# Editing a nanobody against toxin FitB

The target is toxin FitB from Rosistilla.

Target sequence: MFLLDTDHVSVLQRATGHSFEQLIRRLQSVPEENVFLSIVTFHERFRGWTSLIAKAKTDASVVLAYQRLRETLQEFSDVQLADFDDAAAKVFASYRSQKIRIGTMDLRIASIAIANDLTLLTRNTVDFVRVPNLRFEDWTAA

Starting nanobody, numbered sequentially along the chain: QVQLVESGGGLVQVGGSLRLSCVVSGSIDKLPVMGWYRQAPGKRREMVADIRSSGRTRYAGSVKGRFTISRDNAKKTSYLQMNNVKPEDTGVYYCRLVNGINYWGQGTQVTVSS

Computed backbone of the complex, before any changes:
């Protein structure tokens, strides 16, 4: 069972190019019930659009930014979302006590993957190699 | 690019029937889950039906027994057969493809009139 990191979600959303072709080919052999998105990815997308709304200089830009926010809500509707729940928070606390030096959001995604026994699909293999017991792979690579 | 194009929407009388189609185009060969959502004015977009590549189907309670979803894998197409339609079936019907993430069509209007 697999958890898509934000970069893999972005490759799927772009829907073109070699990275997309590699990723979709591998995902098409995986049952849909075995693929998860992270609530942290939704949070990162949401923050991006709210920042754009705050910086918008025209009403047209505000309209577009709210449309993109609505689309983000639909993107994450009725997919399998893995939550940052109490089990993930316990894993996160354990990693913080071990002083794992990766970004907080990345550590939250890793903690979700561990708590749910998921293999993380990510391009950020350099950082995630530092997380004990995490399974991760880059499905956008050849 | 991946594109979903709905067709078959329009005006239908209460108790009548309508068939919606959604064609998937682009560099995707397998379509794990295809489905339909709808949105009435002032309402949230809601699930109507979906169908997995295995043929397993799921229906919203409000349409079960009246609507039938099917698929033609060779044509990369899903169909929603809407029978015995009611006024509450009025709305914009969106095609959905799940392949890692959701992909959505632009929607087709269905209007149920008396």
């Amino acid at each position: 069972m697999f958890l898509l990191d934000t970069d893999h979600v972005s490759v799927l959303q772009r829907a073109t190019g070699h990275s997309f072709e590699q990723l979709i080919r591998r995902l098409q052999s995986v049952p849909e019930e075995n693929v998860f998105l992270s609530i942290v990815t939704f949070h990162e997308r949401f923050r991006g659009w709210t920042s754009l709304i705050a910086k918008a200089k025209t009403d047209a830009s505000v309209v577009l930014a709210y449309q993109r926010l609505r689309e983000t809500l639909q993107e994450f509707s009725d997919v399998q979302l893995a939550d940052f729940d109490d089990a993930a928070a316990k894993v996160f606390a354990s990693y913080r006590s071990q002083k794992i030096r990766i970004g907080t959001m990345d550590l939250r995604i890793a903690s979700i993957a561990i708590a749910n026994d998921l293999t993380l699909l990510t391009r950020n293999t350099v950082d995630f190699v530092r997380v004990p017991n995490l399974r991760f792979e880059d499905w956008t690579a050849a | 690019q991946v594109q979903l194009v709905e067709s078959g929407g329009g005006l239908v009388q209460v108790g009548g029937s309508l068939r919606l189609s959604c064609v998937v185009s682009g560099s995707i060969d397998k379509l794990p889950v295809m489905g339909w959502y709808r949105q009435a004015p002032g309402k949230r977009r809601e699930m109507v039906a979906d169908i997995r590549s295995s043929g397993r189907t799921r229906y919203a309670g409000s349409v079960k027994g009246r609507f039938t979803i099917s698929r033609d894998n060779a044509k990369k197409t899903s169909y929603l057969q809407m029978n015995n339609v009611k006024p509450e079936d009025t709305g914009v019907y969106y095609c959905r493809l799940v392949n890692g993430i959701n992909y959505w069509g632009q929607g087709t209007q269905v209007t149920v009139s008396s």

Every structure and outcome here is computed rather than measured, with each effect judged by comparing predicted interfaces.

## Step 1: R96Y+G100E

Before we order R96Y+G100E, tell me: is it predicted to hurt binding?

Result: Yes, predicted binding suffers, and the starting nanobody remains the working design. In the binder's CDR3 loop, Arg96 hydrogen-bonds to the backbone of target Asp78, while Gly100 grazes a hydrophobic patch that includes target Leu27, Val35 and Leu37. The variant cannot be placed reliably. Losing that bond or putting a charge on an oily surface could each be responsible.

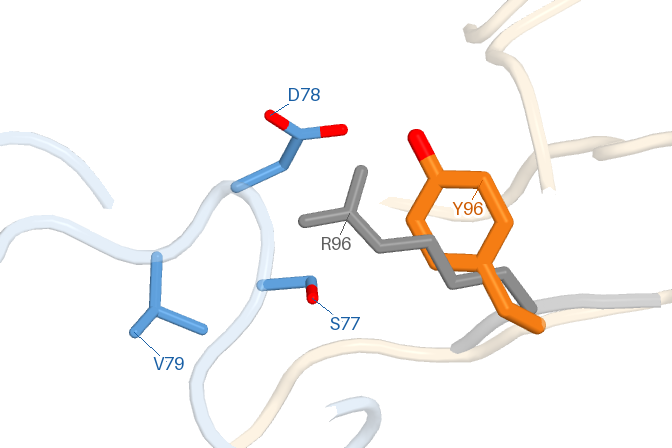
R96Y laid onto the earlier pose near target Ser77, Asp78 and Val79, with the old side chain gray, the new one orange and target residues blue. Each close-up shows one of several predicted models, with close polar atoms joined by dashes; some don't hold up in repeat predictions, and the text doesn't count them.

## Step 2: V98F

Does V98F enhance modelled binding?

Result: No, it reduces modelled binding and is set aside. Val98 in CDR3 has no consistent target contact, and with the bulkier phenylalanine the complex becomes uncertain. The contacts do not explain the loss.

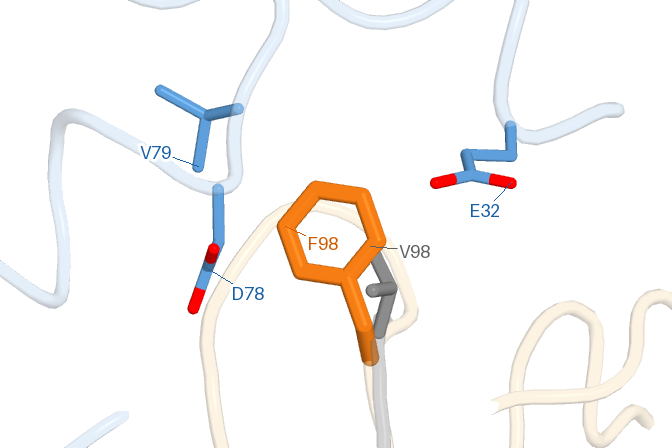
V98F with target Glu32, Asp78 and Val79.

## Step 3: I28G

Quick question: is I28G expected to make the nanobody bind better?

Result: No, it is expected to bind worse, so Ile28 stays. This CDR1 residue rests against target Phe20 and Ile24 on a helix. Glycine has no side chain to cover those hydrophobic groups and also loosens the loop, which may be why no dependable pose emerges.

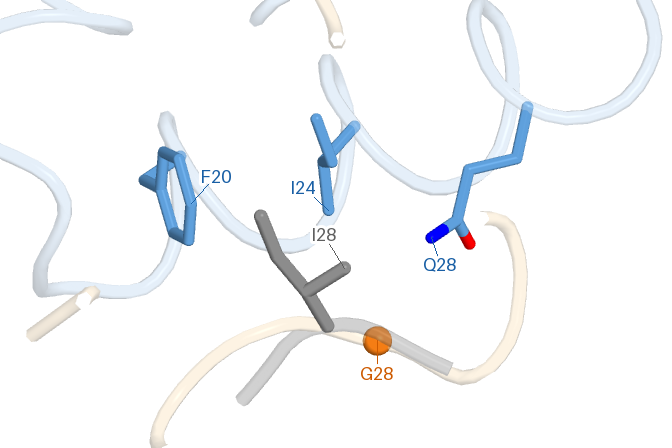
I28G laid onto the earlier pose, with target Phe20, Ile24 and Gln28.

## Step 4: K30N

Claim: K30N is a better predicted binder than the working design. Agree or disagree?

Result: Agree, it is predicted to bind better, and K30N is carried forward. Lys30 in CDR1 lies against target Gln28 and hydrogen-bonds to it through its own backbone. Asn30 keeps the packing without the bond. A short, neutral amide may suit a glutamine neighbor, but the contacts show no clear reason for the gain.

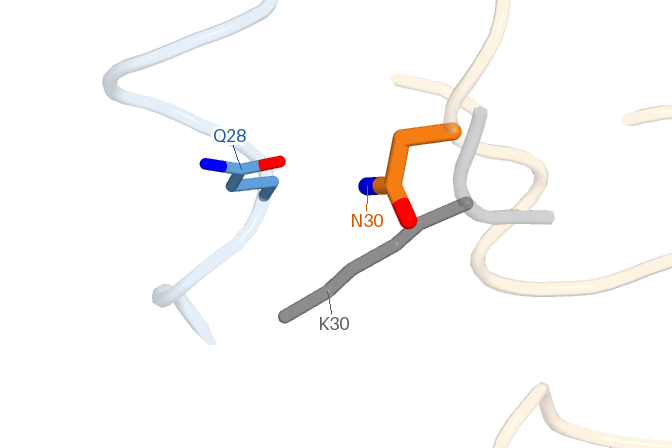
K30N beside target Gln28.

## Step 5: I101T

Before I101T goes on the order sheet, should we expect it to hurt binding?

Result: Yes, predicted binding suffers badly, and the edit is dropped. Ile101 in CDR3 nestles against target Leu12, Gln13 and Leu37, whereas the threonine variant finds no convincing placement. A smaller side chain bearing a hydroxyl is probably a poor match for the leucines.

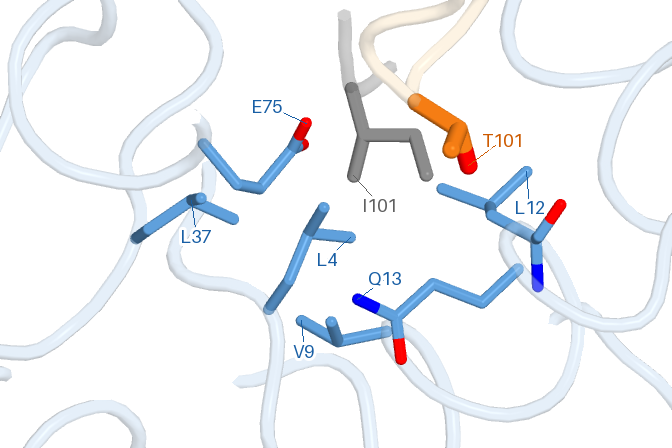
I101T laid onto the earlier pose, with target Leu4, Val9, Leu12, Gln13, Leu37 and Glu75.

## Step 6: S27P+R52N

Does S27P+R52N enhance computed binding?

Result: No, it greatly reduces computed binding, and neither edit is kept. Ser27 in CDR1 only brushes target Phe20, and Arg52 in CDR2 only brushes target Glu32 and Glu33. The variant's pose is uncertain. Proline may distort CDR1, or asparagine may forfeit an attraction to the glutamates, but this step cannot separate the two.

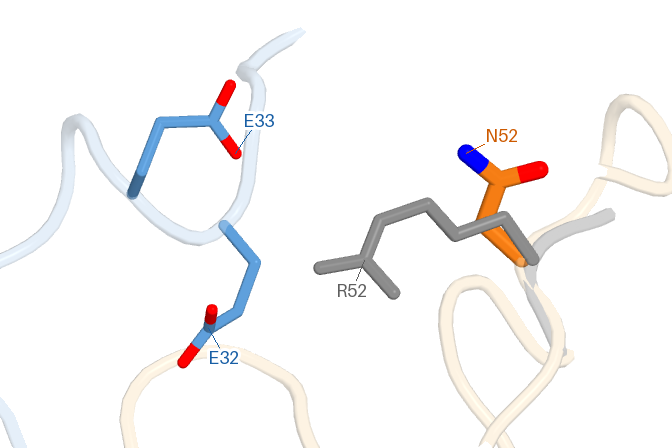
R52N laid onto the earlier pose, with target Glu32 and Glu33.

## Step 7: Y103M

A quick one: does Y103M improve predicted binding?

Result: No, it is predicted to bind far worse, so Tyr103 stays. This CDR3 tyrosine hydrogen-bonds to the backbone of target Leu12. Methionine has neither its hydroxyl nor its rigid ring, and the variant has no trustworthy pose, which suggests that the tyrosine helps anchor the loop.

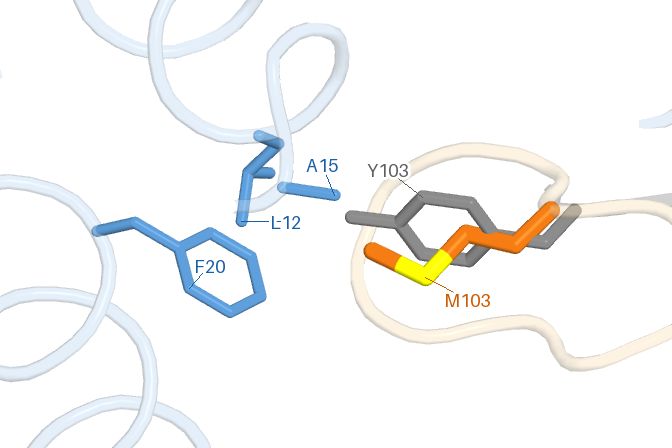
Y103M with target Leu12, Ala15 and Phe20.

## Step 8: N99I

Claim: N99I beats the working design in modelled binding. Agree or disagree?

Result: Agree, modelled binding is far better, and N99I joins K30N in the working design. Asn99 in CDR3 merely skims target Leu12, Ile24 and Leu27, whereas Ile99 presses against the latter two. A nonpolar side chain plausibly suits this helix face better than an amide. CDR1 also engages target Gln28 more closely: the backbones of binder Asp29 and Asn30 hydrogen-bond to it, and binder Pro32 leans on it.

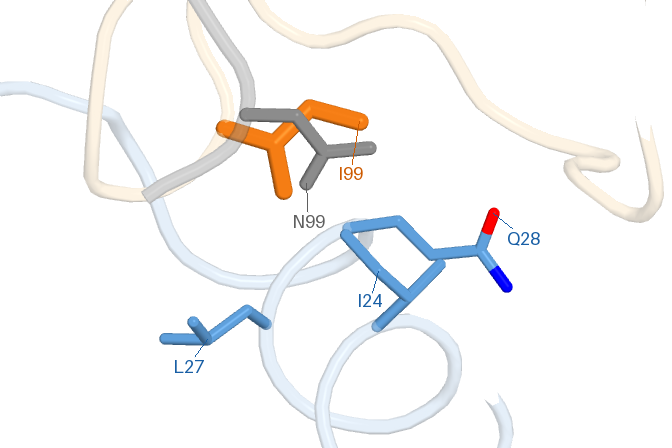
N99I with target Ile24, Leu27 and Gln28.

## Step 9: V33D

Before we order V33D, tell me: does it hurt predicted binding?

Result: No, the prediction is essentially neutral, and the edit is not kept. Val33 in CDR1 sits against target Glu32. Asp33 hydrogen-bonds to that residue's backbone but brings negative charge near target Glu32 and Glu33. Binder Arg96 gains a salt bridge to target Glu32, while binder Ile28 and Asn30 lose their packing against target Ile24 and Gln28, respectively. The gains and losses appear to cancel.

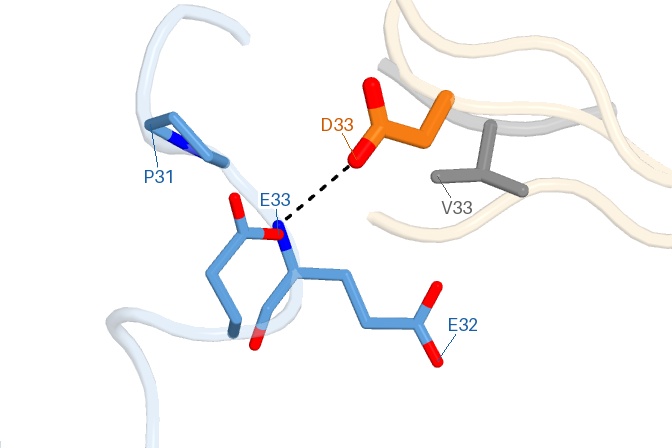
V33D with target Pro31, Glu32 and Glu33.

## Step 10: Y103L

Is Y103L expected to enhance binding?

Result: No, it is expected to reduce binding and is discarded. Leu103 in CDR3 loses the tyrosine's hydrogen bond to the backbone of target Leu12 and hardly reaches that residue or target Phe20. Binder Ile28 and Ile99 gain contact with target Gln28, but binder Arg44 nears the like-charged target Arg70. As with methionine, hydrophobicity alone seems unable to replace the tyrosine.

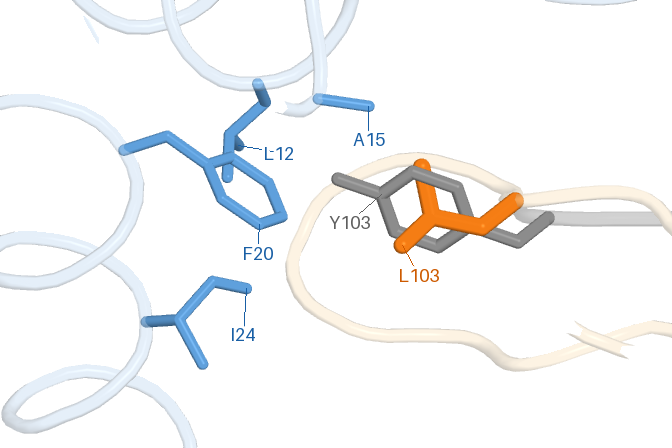
Y103L with target Leu12, Ala15, Phe20 and Ile24.

## Step 11: I28H+P32V

Quick question: does I28H+P32V raise computed binding?

Result: No, computed binding is far worse, and both CDR1 edits are dropped. His28 keeps the isoleucine's contact with target Ile24 and adds packing and a hydrogen bond to target Glu21. Val32 meets target Gln28, as proline does. However, binder Asp29 loses its backbone bond to target Gln28, and binder Ile99 loses its hold on target Leu27. Those losses may outweigh the new bond, though neither edit can be singled out.

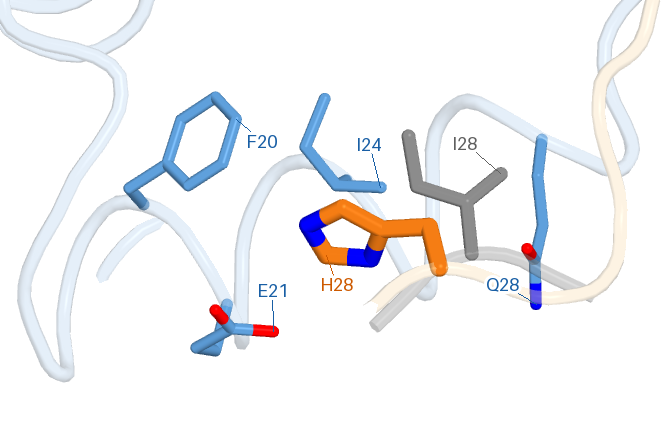
I28H with target Phe20, Glu21, Ile24 and Gln28.

## Step 12: I101Y

Claim: I101Y is predicted to bind better than the working design. Agree or disagree?

Result: Disagree; it is predicted to bind worse, so Ile101 stays in CDR3. Tyrosine retains target Leu12 and Gln13, reaches target Val9 and hydrogen-bonds to target Glu75, but gives up target Leu37. Taken with threonine, this suggests that a snug aliphatic fit matters more here than extra reach.

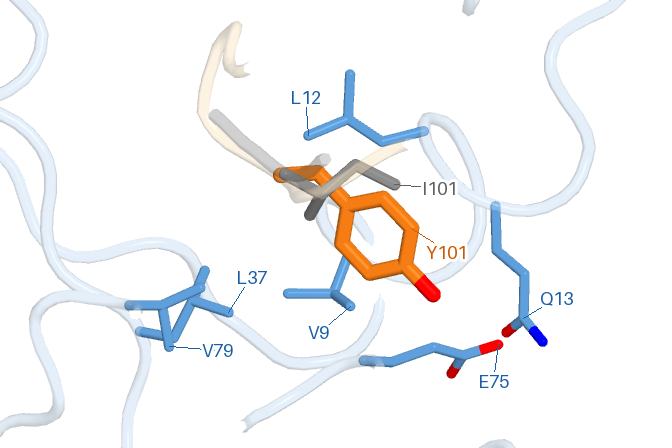
I101Y with target Val9, Leu12, Gln13, Leu37, Glu75 and Val79.

## Step 13: V98F+G100H

Before V98F+G100H goes on the order sheet, is it predicted to hurt binding?

Result: No, it is actually predicted to help, and both CDR3 edits enter the working design. Val98 and Gly100 make only glancing contacts. Phe98 now lies against target Glu32, Asp78 and Val79. His100 fits against target Leu27, Glu32 and Val35 and hydrogen-bonds to the backbones of target Leu27 and Val30, its ring offering both a flat face and polar nitrogens.

Elsewhere, binder Val2 gains a hydrogen bond to target Ala15, as do binder Ser27 and Asn30 to target Gln28. Binder Pro32 and Val33 lose their packing, and binder Ile99 leaves target Ile24. V98F alone fares worse in step 2, so it may depend on His100 or the intervening edits, or His100 may supply the whole gain.

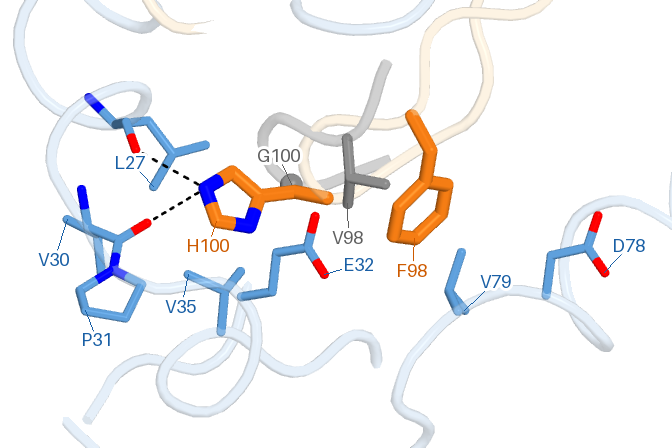
V98F+G100H with target Leu27, Val30, Pro31, Glu32, Val35, Asp78 and Val79.

## Step 14: N102I

Does N102I enhance modelled binding?

Result: No, it reduces modelled binding, and Asn102 stays. This CDR3 amide hydrogen-bonds to target Glu75 and Asp78; isoleucine keeps only the packing against Glu75. Binder Trp104 also loses its bond to target Glu75, and binder Phe98 its contact with target Glu32. A new salt bridge from binder Arg96 to target Asp78 does not compensate. This acidic patch appears to prefer a hydrogen-bond donor.

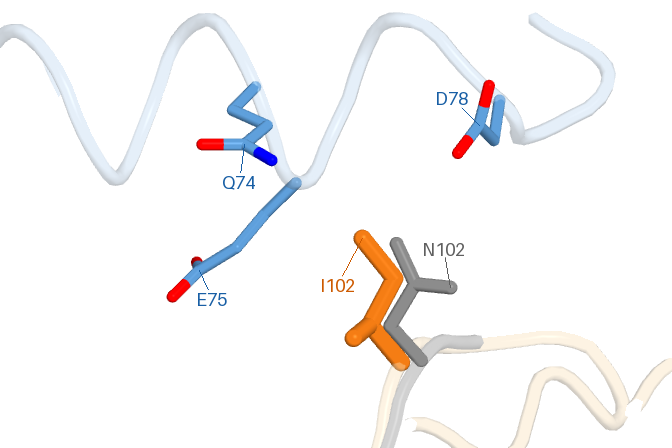
N102I with target Gln74, Glu75 and Asp78.

## Step 15: I99N

A quick one: is I99N expected to make the nanobody bind better?

Result: No, it is expected to bind far worse, so Ile99 stays. In the working design this CDR3 residue rests on target Gln28, whereas asparagine only grazes target Glu32. The backbone bonds from binder Ser27 and Asn30 to target Gln28 also vanish. Together with step 8, this suggests that isoleucine helps seat CDR1 against the target helix.

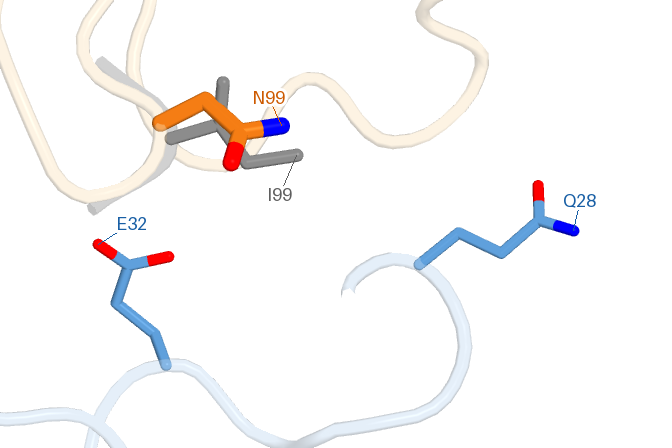
I99N with target Gln28 and Glu32.

## Step 16: R52W

Claim: R52W is a better computed binder than the working design. Agree or disagree?

Result: Disagree; computed binding is about equal, and Arg52 stays. Neither side chain makes lasting target contact from this CDR2 position, which probably explains the tolerance. Binder Arg96 gains a salt bridge to target Asp78 without evident benefit.

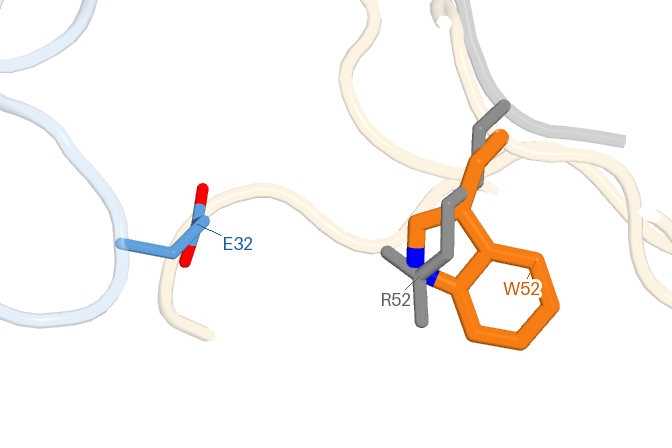
R52W with target Glu32.

## Step 17: F98Y+I101T

Before we order F98Y+I101T, should we expect it to hurt binding?

Result: Yes, predicted binding suffers, and neither CDR3 edit is kept. Tyr98 stays against target Asp78 and Val79 and adds a hydrogen bond to the Asp78 backbone, but leaves target Glu32. Thr101 keeps target Leu12 while losing target Gln13 and Leu37. Binder Tyr103 gains contact with target Phe20. Step 5 makes threonine the likelier cause, though F98Y is never tested alone.

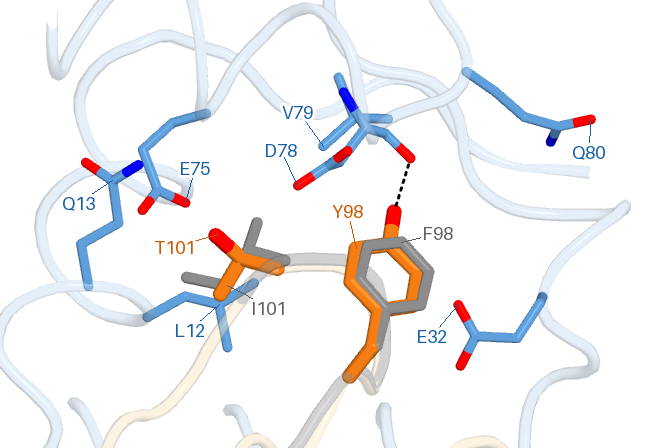
F98Y+I101T with target Leu12, Gln13, Glu32, Glu75, Asp78, Val79 and Gln80.

## The design with K30N+V98F+N99I+G100H

The best design overall carries these four edits and is predicted to bind far better than the starting nanobody, with a confidently modelled interface.

Final sequence: QVQLVESGGGLVQVGGSLRLSCVVSGSIDNLPVMGWYRQAPGKRREMVADIRSSGRTRYAGSVKGRFTISRDNAKKTSYLQMNNVKPEDTGVYYCRLFIHINYWGQGTQVTVSS

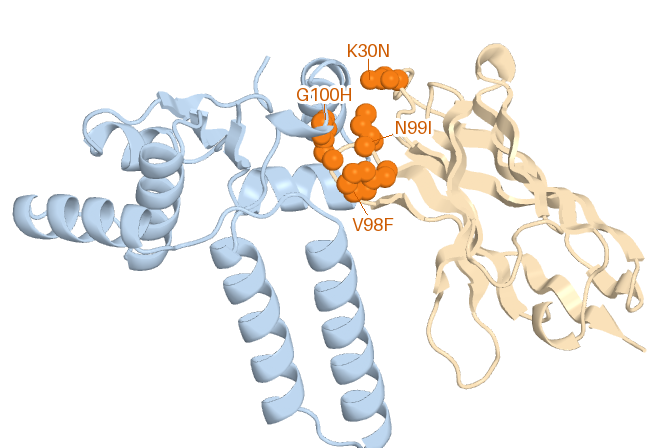
The whole final complex, with the target pale blue, the binder pale orange and the side chains that differ from the start as orange spheres.

## What does FitB want from a binder?

The predictions favor an interface carried by CDR3, with aliphatic side chains at binder positions 99 and 101. Ile99 meets the target helix around Gln28, and Ile101 fits against target Leu12, Gln13 and Leu37. Beside them, hydrogen-bond donors are favored: binder Asn102 for target Glu75 and Asp78, and binder Tyr103 for the backbone of target Leu12. The rings of binder Phe98 and His100 are supported only as a pair.

In CDR1, the predictions favor hydrophobic Ile28 against target Ile24, asparagine over lysine at position 30, and a loop backbone that hydrogen-bonds to target Gln28. Binder positions 33 and 52 each tolerate a single substitution without gaining from it.

They argue against glycine at binder position 28, asparagine at 99, threonine or tyrosine at 101, and purely hydrophobic replacements at 102 or 103. The pairs R96Y+G100E, S27P+R52N and I28H+P32V are also disfavored. On this target, a new hydrogen bond or salt bridge is no assurance of better predicted binding when existing packing is lost.